# Side-chain swaps in a minibinder against a Fibrobacter Hpt domain protein

The target is an Hpt domain-containing protein from Fibrobacter, and the sequence used may represent just one domain of it.

Target sequence: MEQEKWDRLSREGVDVESALERLMGNCSLLERFLNKFAADRSIYEQLVKSLAEKDVKGALAASHSLKGMTANLSMLKLSELFARQVAFFRADRFEEALAMMPEIDAEYRRILTLIEELQG

The starting design is an 85-residue minibinder: DPDDANVDPAARRAAVAELSRLNQELVDRLWAGDRDLLALGRKIREYLEEARAGRRIISEDYRGFARLFTILAQLAEFWLGVDDQ

Co-folded model of the target and the binder:
Amino acid sequence: MEQEKWDRLSREGVDVESALERLMGNCSLLERFLNKFAADRSIYEQLVKSLAEKDVKGALAASHSLKGMTANLSMLKLSELFARQVAFFRADRFEEALAMMPEIDAEYRRILTLIEELQG
Amino acid sequence: DPDDANVDPAARRAAVAELSRLNQELVDRLWAGDRDLLALGRKIREYLEEARAGRRIISEDYRGFARLFTILAQLAEFWLGVDDQ
Repeated sequence: MEQEKWDRLSREGVDVESALERLMGNCSLLERFLNKFAADRSIYEQLVKSLAEKDVKGALAASHSLKGMTANLSMLKLSELFARQVAFFRADRFEEALAMMPEIDAEYRRILTLIEELQG
Repeated sequence: DPDDANVDPAARRAAVAELSRLNQELVDRLWAGDRDLLALGRKIREYLEEARAGRRIISEDYRGFARLFTILAQLAEFWLGVDDQ
């Protein structure tokens, strides 16, 4: 991935310097993980499904996985949103966790679109 | 040693390229659900947590590799849906 692409990710809220440091400077690995995140939406779909079914355990599990993935890839806003959502689930505040979904969905789709635009 | 004045720059580039290929192969095996590698990642993660708590000793040279391996294994667990938290 060219430096211009890394610079755009940084401007849009993905701390690529931190993510690369965790991957020992392996740009190819970071690119592979970003592309996987954009292509494999299965955990996000599980979150949405669990919320619709009021499956609190399933929703917490999916939200926690998304928090971990986005934190390791340094998607700063998205990881903060999932961290707050996880905290709501753990505090037994399901409706507040559910109410976060418009903001979470908007940021999730923004990050996916960003990654997809950089693939071309 | 990347700072060793005796390190040939071409040999350094070749070593970096080979390490990158090995890390990609490691990721391939983790994403395929290699249970032994996933279990090893959990054990190394536990060791790192105990080292942070002062109950185990870890050299700085080993710490970097151990962190990388646990990150790769943990991400694979998230995507495979086998994360035990």

The site on the target is mostly helical. It includes the nonpolar residues L23, M24, L29, F33, F37 and M69, the charged E21, R22, R32 and K36, and the polar S65 and N72. The binder faces it with helices 2 and 4.

All structures and outcomes here are computed, with each verdict resting on a predicted interface and none on an experiment. Every variant is made from the best design so far, called the template, and compared with it. Swaps always refer to binder residues.

## W31D

With W31D in helix 2, the modelled interface deteriorates. The tryptophan lies against the target's R32, F33 and K36, whereas the aspartate variant cannot be placed with confidence. A short carboxylate probably cannot replace the lost nonpolar surface, even beside basic residues.

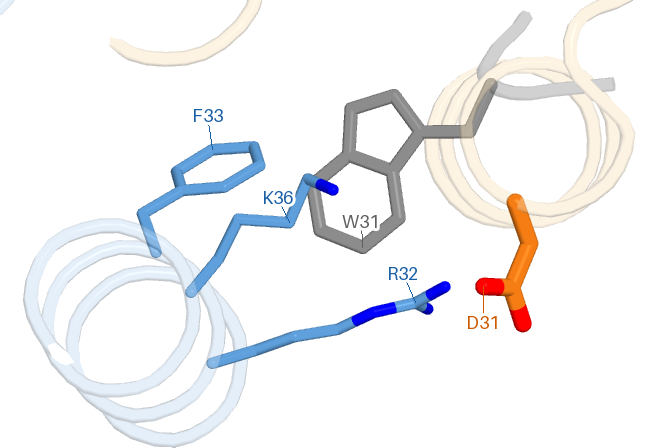
W31D is laid onto the earlier design's pose, with the old side chain gray, the new one orange and target residues R32, F33 and K36 blue. The close-ups each come from a single predicted structure, whose polar contacts are dashed; the text counts only contacts that most of the models share.

## Q24N

Shortening a helix 2 amide by Q24N is predicted to be harmless. Asparagine keeps the hydrogen bonds to the target's R32 and gives up contact with its L29, a contact that seems to matter little. Without a gain, the template keeps Q24.

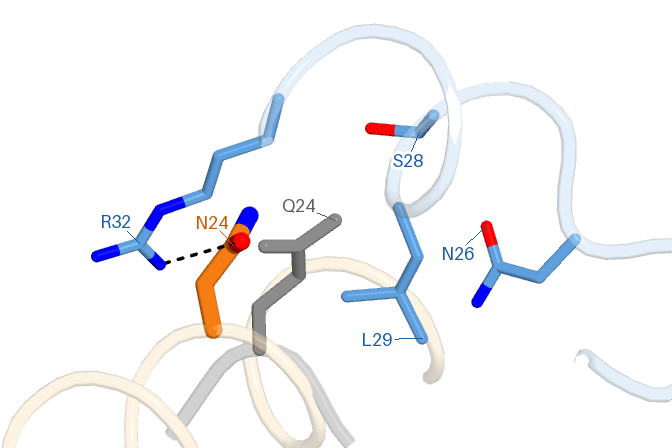
Q24N is shown with target residues N26, S28, L29 and R32.

## I71V+L72P

The helix 4 pair I71V+L72P is predicted to weaken binding. In the template, I71 meets the target's R22 and L72 its F33, but the variant has no reliable binding pose. Proline may disrupt the helix, although its effect cannot be separated from that of the smaller valine.

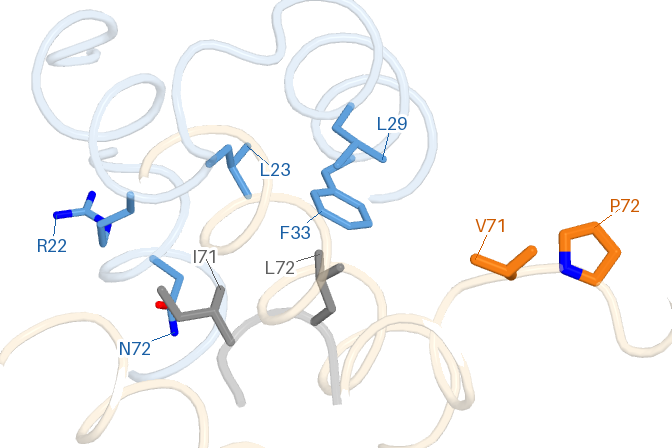
I71V+L72P is laid onto the earlier design's pose beside target residues R22, L23, L29, F33 and N72.

## L72H

L72H is predicted to be harmful. Leucine rests on the target's F33, and with histidine the binder's placement becomes uncertain. A polar ring is presumably a poor substitute against this hydrophobic surface.

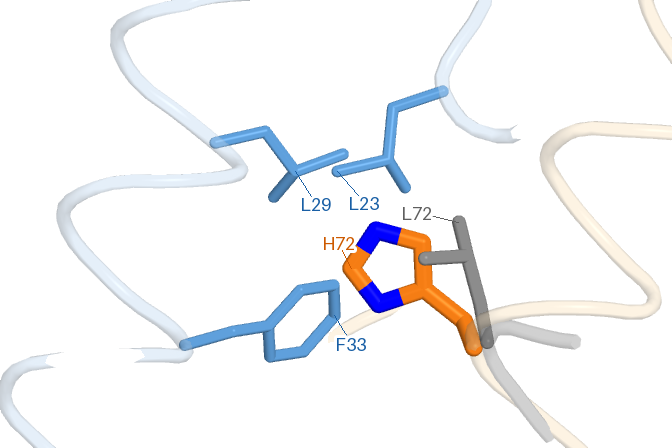
L72H appears with target residues L23, L29 and F33.

## V27A+F78Y

The modelled interface deteriorates under V27A+F78Y. V27 in helix 2 touches the target's L29, R32 and F33, while F78 in helix 4 covers its S65, G68 and M69. The variant yields no trustworthy arrangement, so the cause could be the trimmed side chain, the added hydroxyl or both.

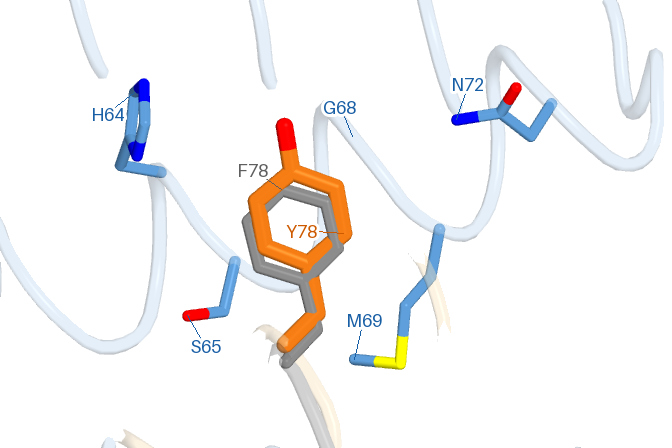
F78Y is shown near target residues H64, S65, G68, M69 and N72.

## Q85T

Q85T, at the binder's C terminus, is predicted to be neutral. The glutamine only grazes the target's A61, H64 and R90, so there may be little to lose, though the variant's pose is uncertain. The starting design remains the template.

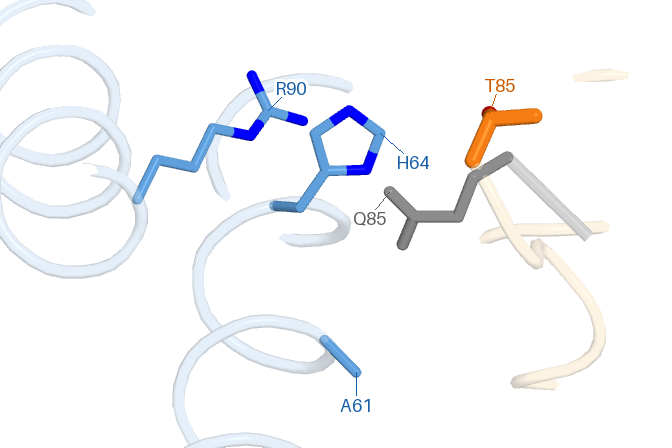
Q85T appears beside target residues A61, H64 and R90.

## L30I+W31L

With L30I+W31L in helix 2, the modelled interface improves greatly. L31 meets the same target residues as the tryptophan (R32, F33 and K36), and I30 brushes F33 where L30 had no steady contact.

Helix 4 gains contacts too: F65 with the target's M24, R67 with its R22, and Q74 through a hydrogen bond to its N72. Meanwhile, binder Q24 lets go of target L29 and R32. The smaller leucine may allow the binder to settle differently, but neither swap is tested alone. Both enter the template.

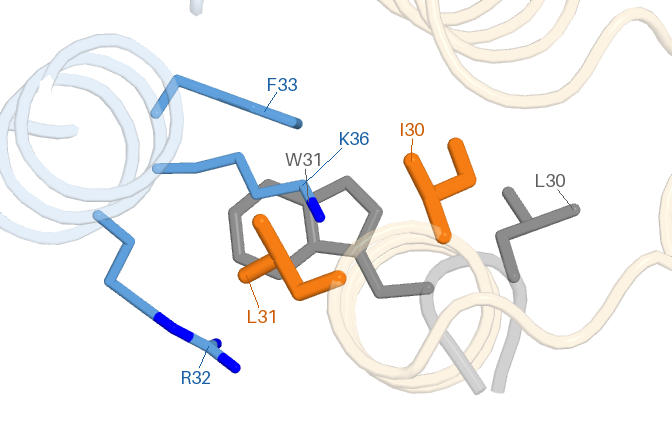
L30I+W31L is shown with the old binder laid onto the new pose, beside target residues R32, F33 and K36.

## D61L+L68V

D61L+L68V, in helix 4, is predicted to weaken binding. Position 61 still only skims the target's M24, V68 retains the leucine's contacts with its L23 and M24, and binder I71 now reaches L23 as well. These contacts do not explain the decline, though valine's shorter reach and lower helix propensity may contribute.

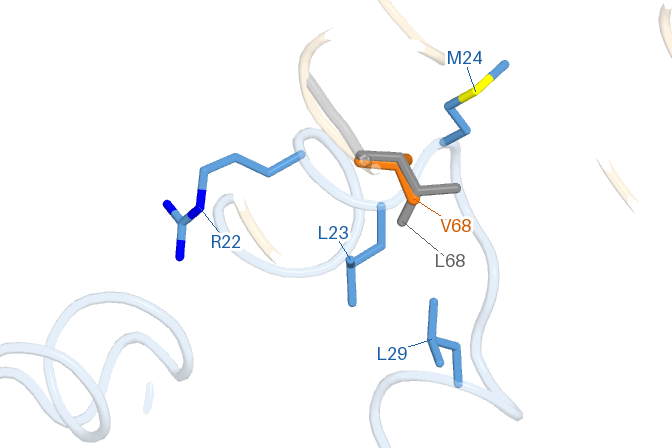
L68V is drawn with target residues R22, L23, M24 and L29.

## V27A

On its own, V27A is predicted to strengthen binding markedly. Alanine still touches the target's L29 and F33, and binder I30 now settles against F33. A small, helix-favoring residue plausibly lets helix 2 sit closer, and A27 joins the template. Its earlier appearance involved both F78Y and a different template, either of which could account for the contrast.

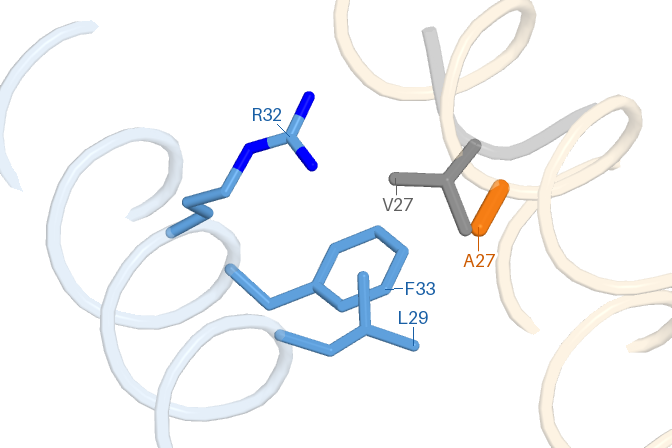
V27A is shown against target residues L29, R32 and F33.

## L31F

After L31F, the modelled interface deteriorates sharply. Phenylalanine keeps the target's R32, F33 and K36 as partners and adds L29, but the binder's A27 and I30 lose their packing. The larger ring appears to hold its neighbors away from the surface, gaining contact at their expense.

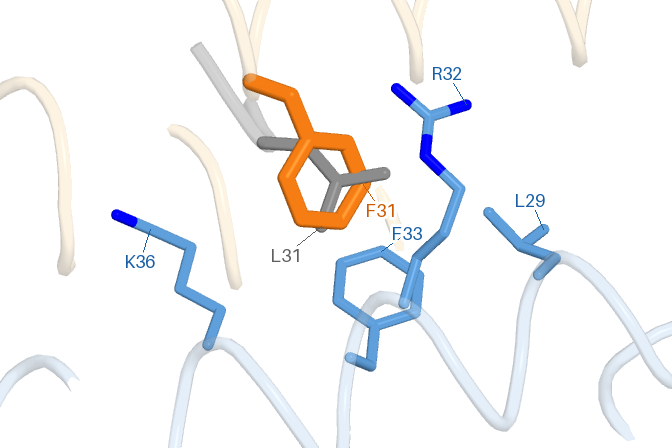
L31F appears among target residues L29, R32, F33 and K36.

## G64W+F65M

G64W+F65M, in helix 4, is predicted to be very harmful. Glycine scarcely reaches the target's M24, whereas tryptophan lies against its E21 and M24. Methionine preserves the phenylalanine's contact with M24. The contacts offer no clear cause; crowding by tryptophan and loss of the flat ring at 65 are both possible.

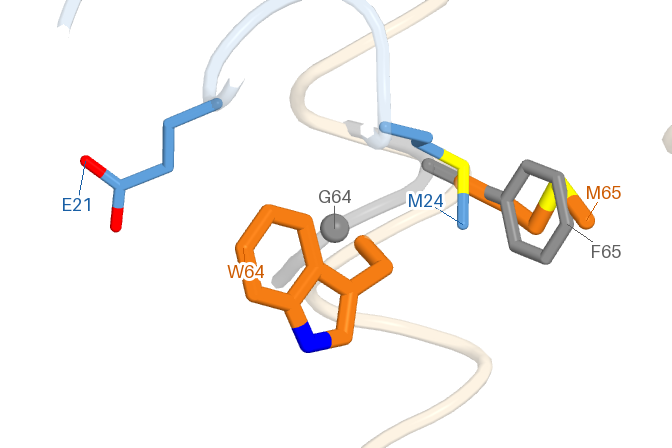
G64W+F65M is shown with target residues E21 and M24.

## D84I

D84I, in the C-terminal loop, is predicted to be helpful. Neither residue makes steady contact with the target, so the gain has no direct explanation at the interface. Removing a negative charge might act indirectly. I84 is carried forward in the template.

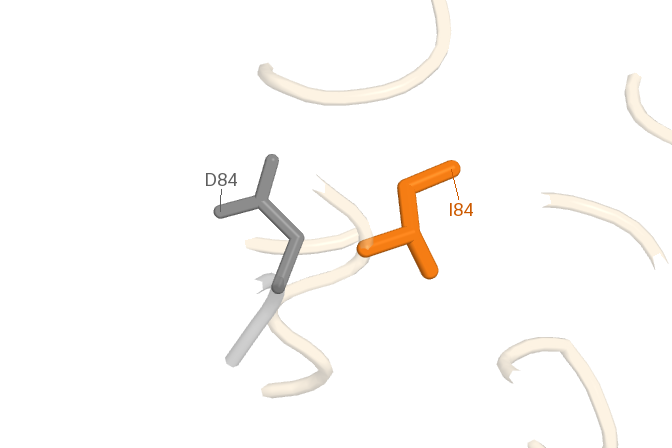
D84I is shown with no target residue close enough to be drawn.

## L68S+W79F

Together, L68S+W79F are predicted to weaken binding severely. Both helix 4 side chains shrink: S68 loses the target's L23, and F79 loses its F37. Binder I71 also leaves L23, Q74 stops packing against target N72, and L31 loses a backbone hydrogen bond to target K36. New contacts from binder Q24 to target N26 and L29 apparently cannot offset the thinner hydrophobic cover.

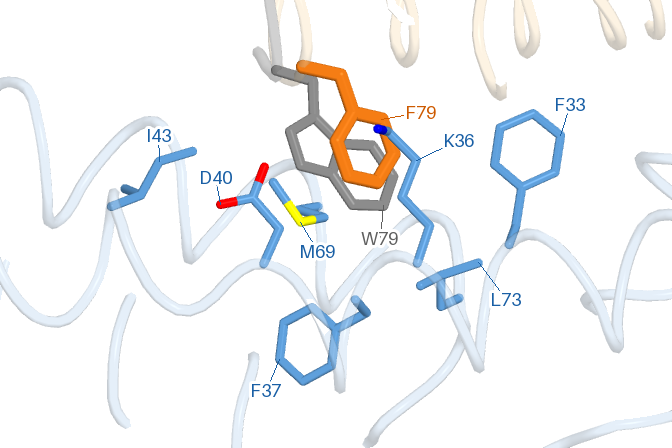
W79F is drawn with target residues including F33, K36, F37 and M69.

## L31I+L68K

The modelled interface deteriorates with L31I+L68K. I31 loses both packing and the backbone hydrogen bond with the target's K36, and binder A27 and I30 come away from its F33. K68 still reaches target L23 and M24, but brings a charge to nonpolar partners. Either the altered branching or the charge could be responsible, despite new contacts from binder L75 and F78 to target M69.

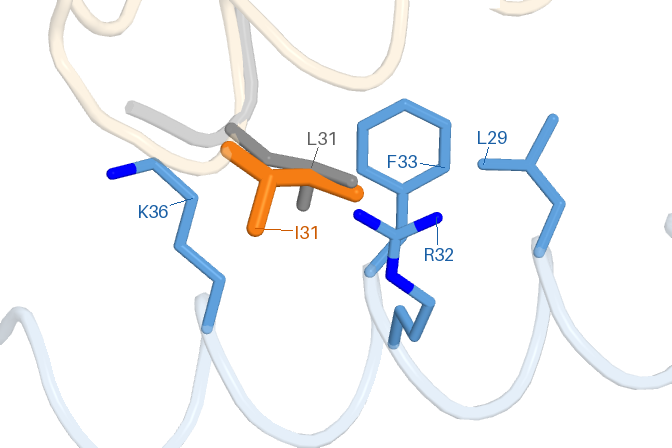
L31I is shown beside target residues L29, R32, F33 and K36.

## D28N+F65I

D28N+F65I is predicted to be harmful. In helix 2, the salt bridge from D28 to the target's R32 becomes a hydrogen bond, while in helix 4, I65 still meets its M24. Among other shifts, binder A27 parts from target F33, and I71 from target L23. Loss of the charge pair is a plausible cause, but it is not isolated from the loss of the aromatic ring.

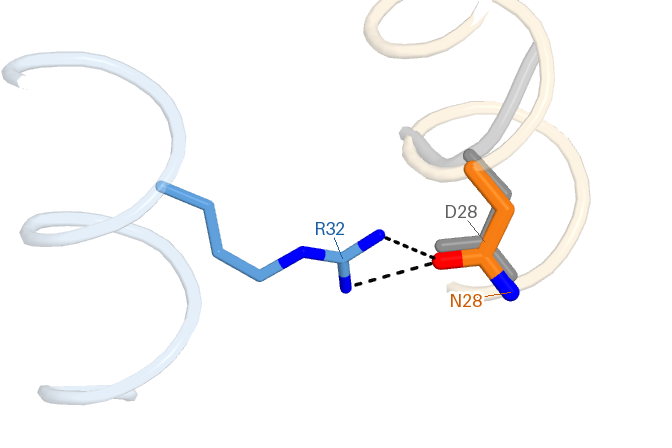
D28N appears with target residue R32.

## L68P

With L68P, the modelled interface deteriorates greatly. Proline keeps the target's M24 but loses its L23, backbone hydrogen bonds to its K36 and S65 disappear, and binder R67 sits near the like-charged target R22. Because proline lacks the amide hydrogen that a helix relies on, distortion of helix 4 may explain these scattered effects.

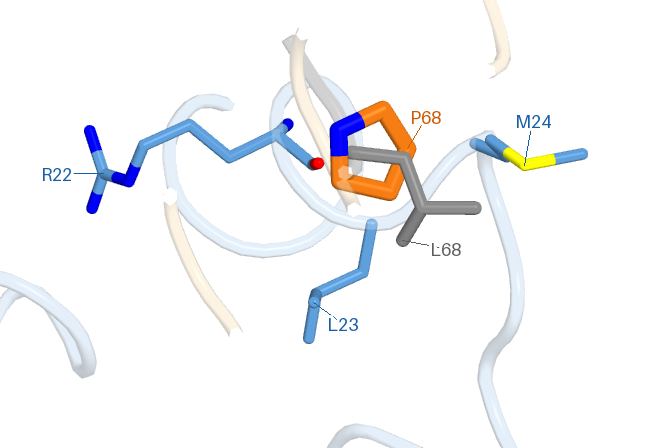
L68P is shown with target residues R22, L23 and M24.

## F78D+W79F

F78D+W79F leaves predicted binding about the same. D78 stays against the target's S65 and G68, trading H64 for M69 and losing the backbone hydrogen bond to S65. F79 keeps all of the tryptophan's partners, this time including target F37, which may be why the pair is tolerated. The template is unchanged.

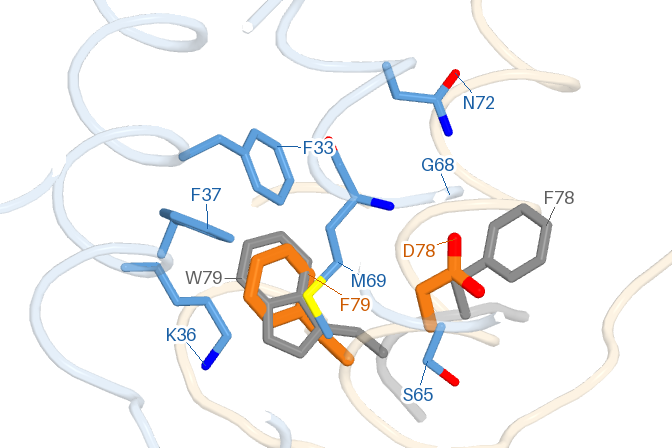
F78D+W79F is drawn with target residues including F33, F37, S65, G68 and M69.

## The resulting design

The best design carries V27A+L30I+W31L+D84I. Its modelled interface is confidently placed and far better than that of the start.

Final sequence: DPDDANVDPAARRAAVAELSRLNQELADRILAGDRDLLALGRKIREYLEEARAGRRIISEDYRGFARLFTILAQLAEFWLGVDIQ

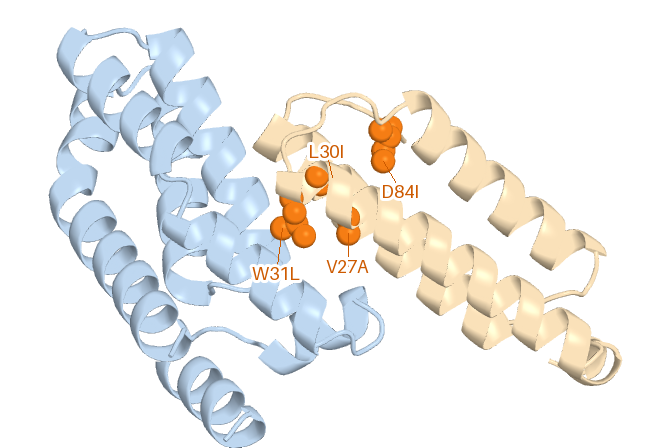
The whole final complex is shown with the target pale blue, the binder pale orange and side chains that differ from the start as orange spheres.

## What this target wants from a binder

On helix 2, the predictions favor compact nonpolar side chains around the target's F33: alanine at 27, and isoleucine at 30 paired with leucine at 31. Aspartate at 28 supplies a salt bridge to the target's R32.

On helix 4, they favor a hydrophobic stripe. F65, L68 and I71 cover the target's R22 to M24, L72 and L75 meet its F33, and an aromatic residue at 79 reaches its F37 and M69. Alongside, R67 pairs with target E21 and Q74 hydrogen-bonds to target N72. Positions 24, 78 and 85 appear to tolerate some change, and isoleucine is preferred to aspartate at 84 for reasons the contacts do not reveal.

The predictions argue against aspartate or a bulky ring at 31, histidine at 72 and proline within helix 4. Every variant that replaces L68 also fares worse, although most carry a second swap. Overall, they favor side chains that leave their neighbors room to reach the target.